Student: The target is a SnoaL-like domain-containing protein from the Terrabacteria group: MTALDTITRYYDGCSTGDVELMVSTLDADVVHWFLAPNPGSAAVRGGEHLARYWRKVQAMIDARWVVDHCLAGDGEAVIEWTMYWTADGARVATRGAEWFTFSTDGLISEIRSYYQQRPETTELDGFPYAGRGYSVSG

The starting nanobody, numbered sequentially along its chain, is: QVQLVESGGGLVQAEGSLRLSCLVSGDIDSYLGMGWYRQAPGKQREFVARILFFGYISYADSVRGRFTISKDNSKKTLYLQMGSLQPEDTAVYYCRLEDDDDYWGQGTQVTVSS

Predicted complex (target, then binder):
């Protein structure tokens, strides 16, 4: 099971609200860090806690995460993601990056999340997303 | 248990300003968003402004450009800065924490005189 395979299963769980699937990819003591200043500011700790957190998020905003790019090696990975979600009846995209660390058992042990606090400005100006193989709808 | 307490309401003249505060107590480990709603006499409660867990801010069309929502995590306080107030903004303003268990404050009265 590659790092990309594990991360893909994790985001599939996030996108479907599947707590068992998410937990199967997470170390029991995983920590998810948010970029400050965010409204919550506290890290989310524990595999089951994090999975239930994303289930609530998915249910609230109809979120779906796509992994657009991944670089992995030596127990770490970095990805670019796009979250598609619903605001006032309109489908919107928020783009970001996350750094992953893995346990010796190949489970996600740490996630560091990096994205703009103002989601309307989360895209690279002038970057040709479609031509570079990134998702442009979801 | 999460508790929300609003303050900062009052009587103000048209074109005036007010800042509402919402103090949050309790553990917020399942937070999805916070916002402001309002209810005028004889009307249903309506959305005013919201900030989501990842920082996205949205406003009702009727207040866009006049109201600003913000949060100070160190003070555990959500704010609504209201400018260019009009009589139509007269309402009880409620703070809401959005998750599976919706939490509401008791509200603060804003009255805008002509």

Tutor: All structures and effects discussed here are computed by a prediction model, and real binding may differ.

Student: Is the D99->G mutant a stronger binder than the starting design, or a weaker one?

Tutor: Stronger, by prediction. In the binder's CDR3, D99 makes no lasting contact, whereas glycine's backbone hydrogen-bonds to target K56. Binder D100 also gains packing and a hydrogen bond with target H49. Glycine's flexibility probably lets the loop settle against these helical residues. This mutant becomes the parent.

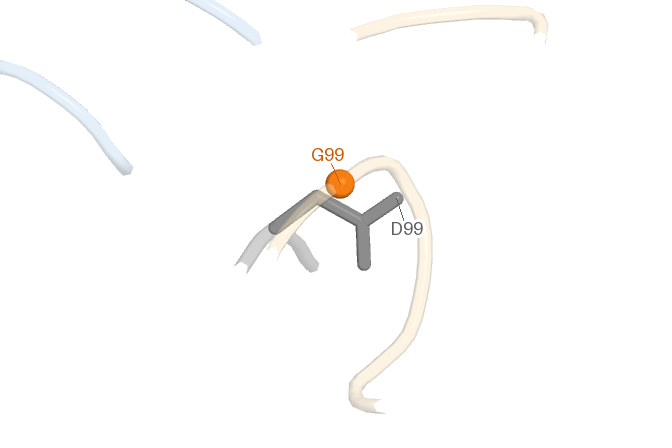
D99->G, with the old binder overlaid on the new pose, old side chain gray and new residue orange; target residues, blue in other close-ups, are too distant to appear. Only one of the repeated predictions is pictured each time, with dashes for its possible hydrogen bonds; the description keeps to bonds found in a majority of the models.

Student: Do Y56->L and G99->A together push affinity up or down?

Tutor: Far down, the model predicts, and it finds no reliable pose. In the parent, CDR2's Y56 lies against target W85, A87 and P119 and hydrogen-bonds to target D88. Leucine lacks the ring and hydroxyl, while alanine may restrict the backbone that reaches target K56. Either could be responsible, and neither is kept.

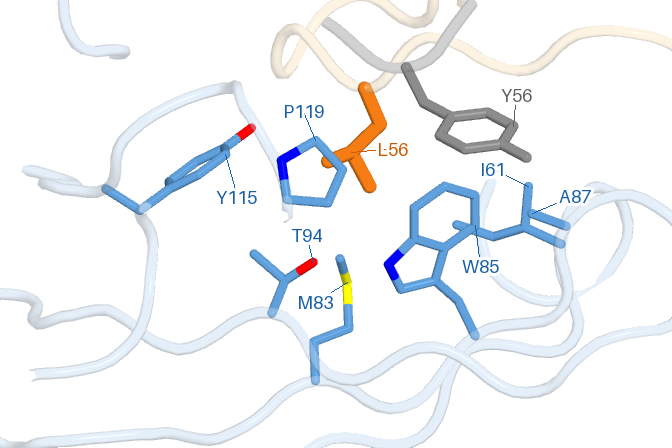
Y56->L near target W85, A87 and P119.

Student: Would ordering L52->F give me a better binder?

Tutor: No, a worse one is expected. CDR2's L52 only grazes target M60 and I61. Phenylalanine rests against I61, and binder S58 gains a hydrogen bond to target D88, but binder Y31 and F54 lose contact with target S41 and P119, respectively. The bulkier ring may displace its neighbors. Leucine stays.

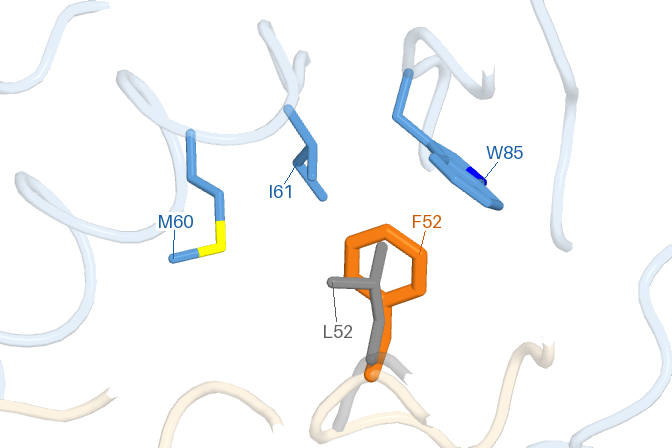
L52->F with target M60, I61 and W85.

Student: Does combining D29->E and L32->I leave binding intact?

Tutor: Yes, and predicted binding improves. In CDR1, either acid at 29 only skims the target, and isoleucine contacts target Y53, K56, V57 and M60 just as leucine does. Binder S30 gains a hydrogen bond to target H49, and binder D102 a salt bridge to target K56. These may outweigh a few lost contacts, including the binder D100 backbone's bond to target K56. Neither replacement can be credited alone, and both enter the parent.

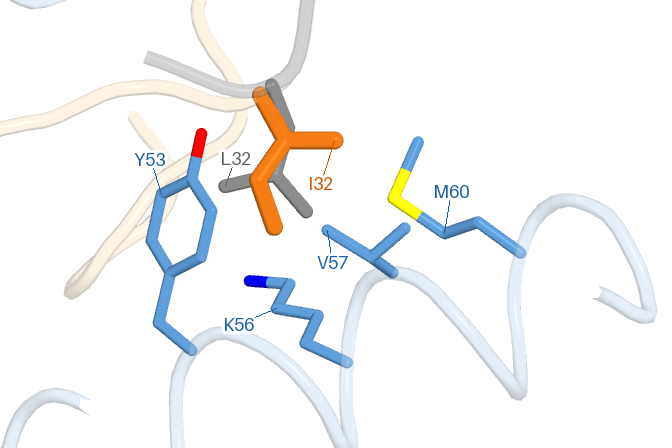
L32->I among target Y53, K56, V57 and M60.

Student: Is binding worse or better with I51->V plus S58->A?

Tutor: Neither; the computed result is about the same. In CDR2, valine keeps isoleucine's contact with target P39. Alanine gives up serine's faint contact with target D88, and binder Y56 loses its hydrogen bond to that residue, so these polar contacts seem dispensable. The parent stands.

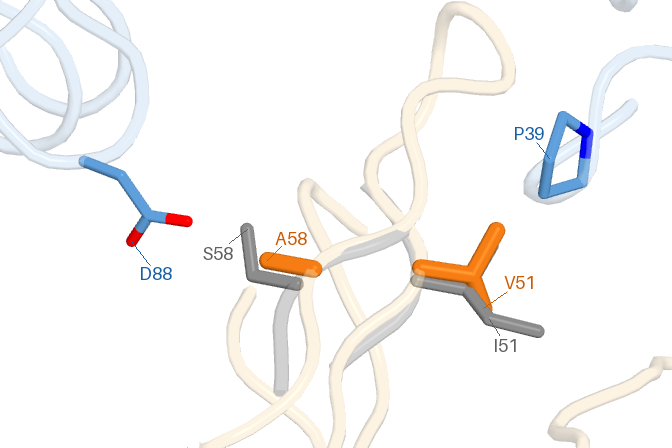
I51->V and S58->A with target P39 and D88.

Student: Does G99->K compromise recognition of the target?

Tutor: Yes, severely, in the model. Glycine's backbone bond to target K56 gives way to a glancing contact. Binder S30 and D100 lose their hydrogen bonds to target H49, and binder Y31 its backbone bond to target Y53. Lysine may repel target K56, but the earlier alanine-containing mutant also fares badly, which hints at a need for glycine's small size or flexibility. Glycine remains.

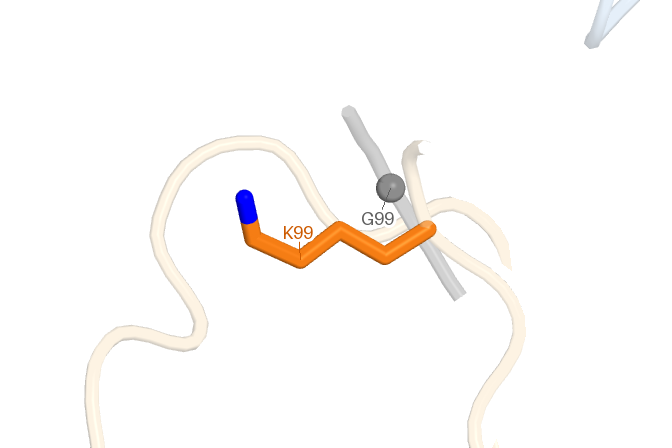
G99->K, with no target residue near enough to show.

Student: Which describes the mutant with E29->H and I32->W, stronger or weaker?

Tutor: Much weaker, as predicted, with no trustworthy pose to inspect. The parent's E29 only brushes target A43 and H49, while its I32 sits against the target helix at Y53, K56, V57 and M60. Tryptophan may be too large there, though histidine could contribute too. Both are dropped.

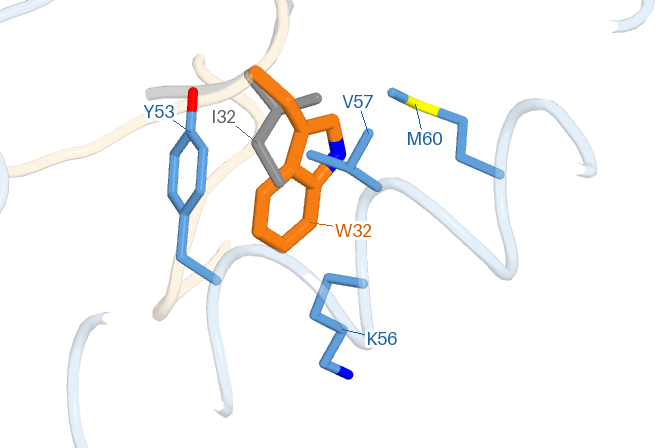
I32->W beside target Y53, K56, V57 and M60.

Student: I'd welcome your opinion on whether I51->F moves affinity up or down.

Tutor: Down, according to the prediction. Isoleucine rests on target P39, but phenylalanine finds no stable contact. Binder L52 picks up target I61, while binder S30 loses its bond to target H49. Since the valine-containing mutant holds up, the ring's bulk is a plausible cause. Isoleucine stays.

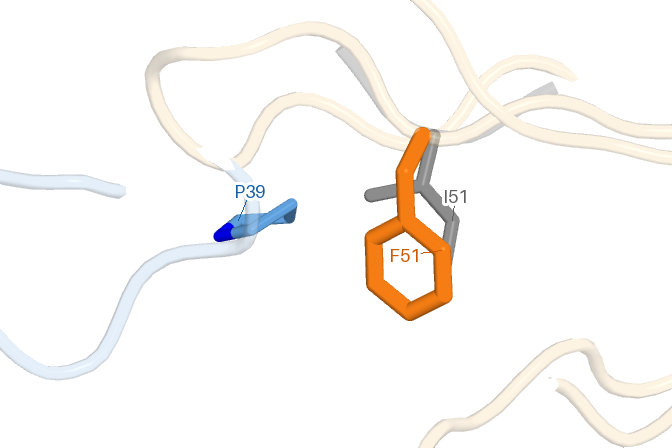
I51->F near target P39.

Student: Would S30->G give me a better binder than I have now?

Tutor: Yes, the model expects a better one. CDR1's serine hydrogen-bonds to target H49 and leans on target Y53, whereas glycine only grazes target S41, V44 and Y53. Binder L52 now reaches target W85, and binder I51 leaves target P39. The contacts don't readily explain the gain, although a more flexible loop might. This is the new parent.

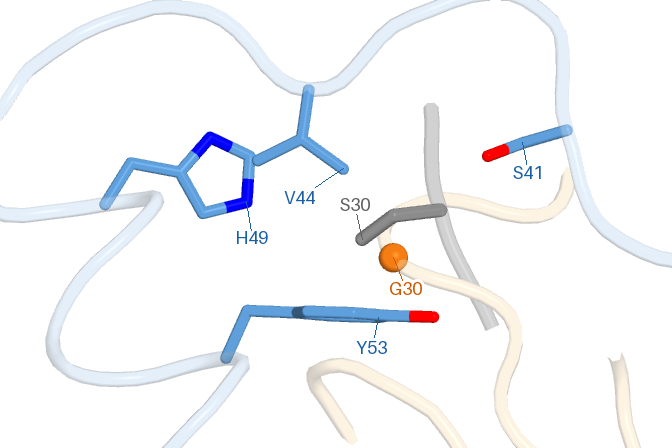
S30->G with target S41, V44, H49 and Y53.

Student: Does binding stay intact with Y59->D and D101->Y?

Tutor: Yes, predicted binding is essentially untouched. Before and after, position 59 in CDR2 hardly meets target D88, and position 101 in CDR3 hardly meets target K56. Both seem too peripheral for these changes in charge and size to matter much. Neither is carried forward.

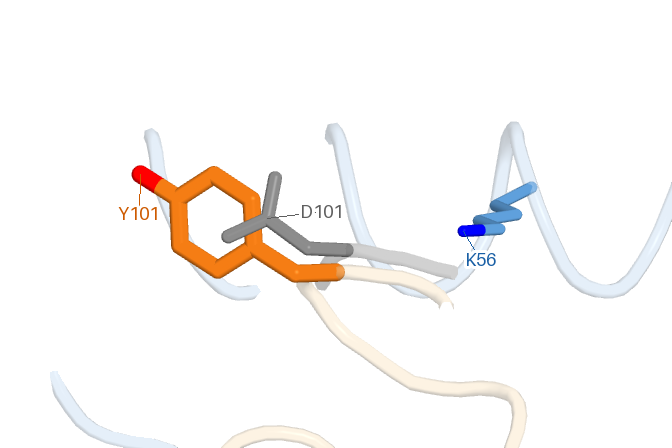
D101->Y near target K56.

Student: Is binding to the target worse or better with I32->V?

Tutor: Worse, by prediction. Valine touches the same residues on the target helix, and binder Y31 gains packing and a backbone bond with target S41. However, binder L52 loses target W85, and binder G99 loses its bond to target K56. Being a carbon smaller, valine may fill the space less well and shift the pose. Isoleucine is retained.

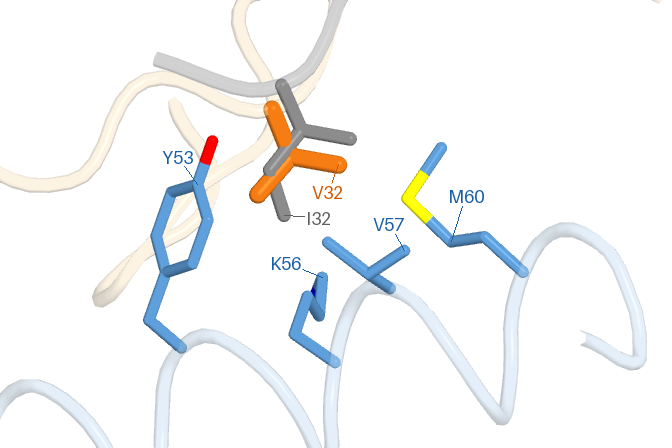
I32->V against target Y53, K56, V57 and M60.

Student: Does Y56->M compromise recognition?

Tutor: No, modelled recognition is about the same. Tyrosine covers target W85, A87 and P119, while methionine keeps only W85. Hydrophobic contact with that tryptophan may be enough. This also casts some suspicion on G99->A in the earlier pair, though leucine at 56 is untested alone. The parent keeps tyrosine.

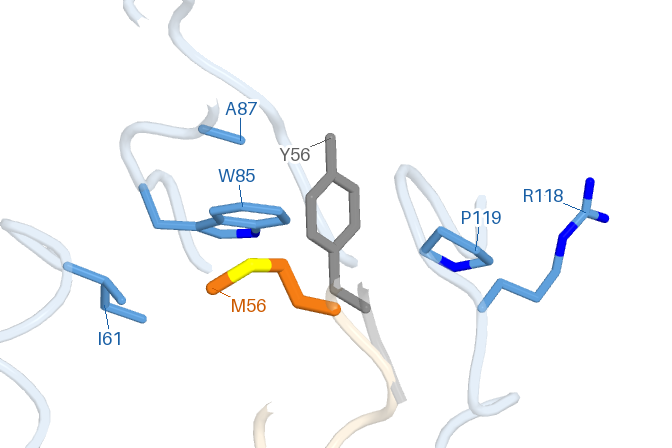
Y56->M near target W85, A87 and P119.

Student: Is the Y31->Q mutant stronger or weaker than the parent?

Tutor: Weaker, the model says. CDR1's tyrosine lies across target P39 and G40. Glutamine keeps G40 and the backbone bond to target Y53, and adds one to target S41, but loses P39. Binder I51 and framework K71 gain contacts with that proline, while binder L52 loses target W85. Aromatic rings pack well on proline, and the new contacts apparently don't compensate. Tyrosine stays.

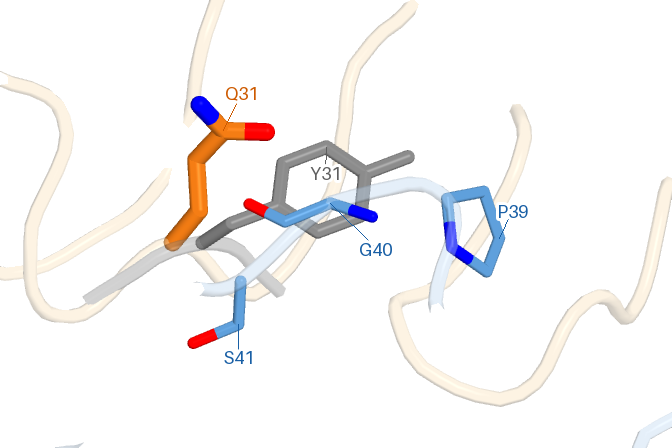
Y31->Q with target P39, G40 and S41.

Student: Does I32->E push affinity up or down?

Tutor: Sharply down, in the prediction. Glutamate still meets target Y53, K56, V57 and M60, but placing a charge on this largely nonpolar patch is probably costly, even beside a lysine. Binder E29 and G30 gain hydrogen bonds to target H49 and A43, respectively, yet binder Y31 and K71 come off target P39, and binder L52 off target W85. The parent is unchanged.

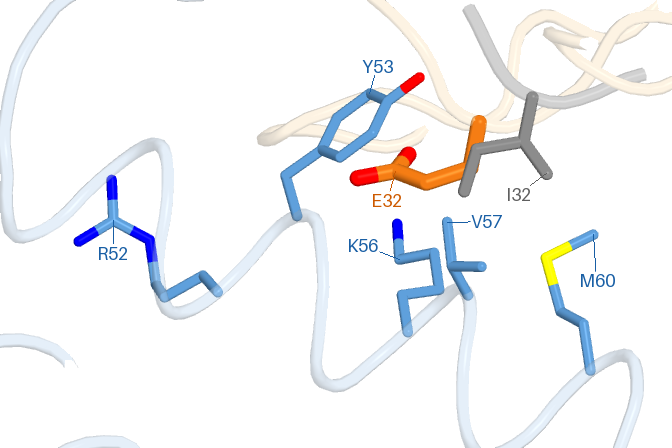
I32->E among target R52, Y53, K56, V57 and M60.

Student: Would ordering Y56->W get me a better binder?

Tutor: No, an equivalent one is expected. Tryptophan keeps tyrosine's contacts with target W85 and A87 and trades target P119 for V92. Like methionine, it preserves the W85 contact, and the extra bulk brings no evident benefit. Tyrosine is kept.

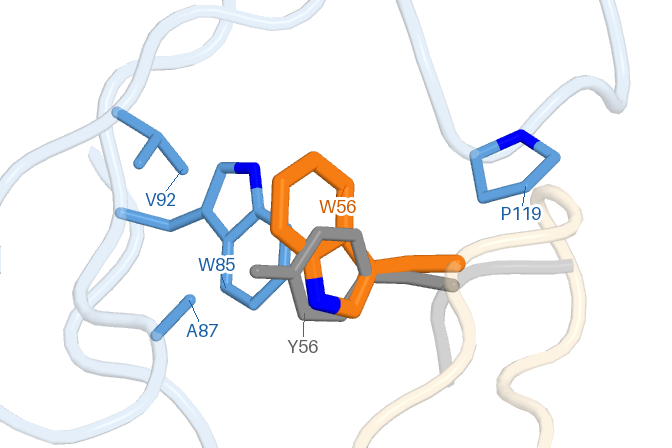
Y56->W with target W85, A87, V92 and P119.

Student: Which design is best overall?

Tutor: The parent carrying D29->E, S30->G, L32->I and D99->G. It is predicted to bind far better than the starting design, and its modelled interface is confident.

Its sequence is: QVQLVESGGGLVQAEGSLRLSCLVSGDIEGYIGMGWYRQAPGKQREFVARILFFGYISYADSVRGRFTISKDNSKKTLYLQMGSLQPEDTAVYYCRLEGDDDYWGQGTQVTVSS

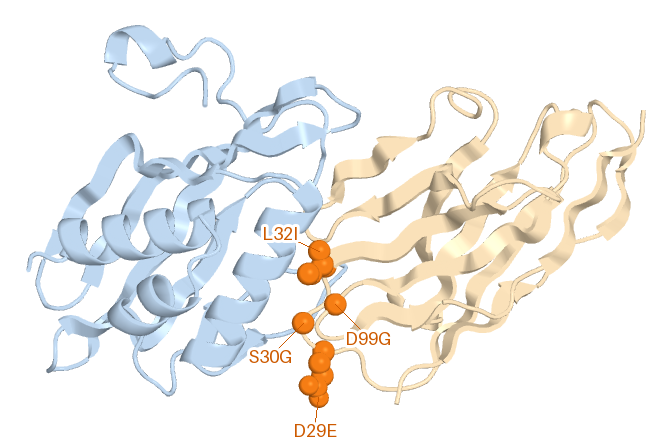
The final complex, with the target pale blue, the binder pale orange and the side chains that differ from the start as orange spheres.

Student: What does this target want from a binder?

Tutor: The predictions favor a hydrophobic center. Binder F53 contacts target F34, W54 and V57, and binder F54 contacts target I61, M83, W85 and Y115, though neither is varied here. They favor isoleucine at binder 32 against the target helix, tyrosine at 31 over target P39 and G40, and leucine at 52 beside target W85. Binder 56 also covers W85 and accepts tyrosine, methionine or tryptophan.

Around that center, they favor glycine at binder 30 and 99, the latter bonding through its backbone to target K56. Acidic binder residues complete the interface, D100 meeting target H49 and D102 pairing with target K56.

They disfavor phenylalanine at binder 51 or 52, glutamine at 31, lysine at 99, and valine, glutamate or possibly tryptophan at 32.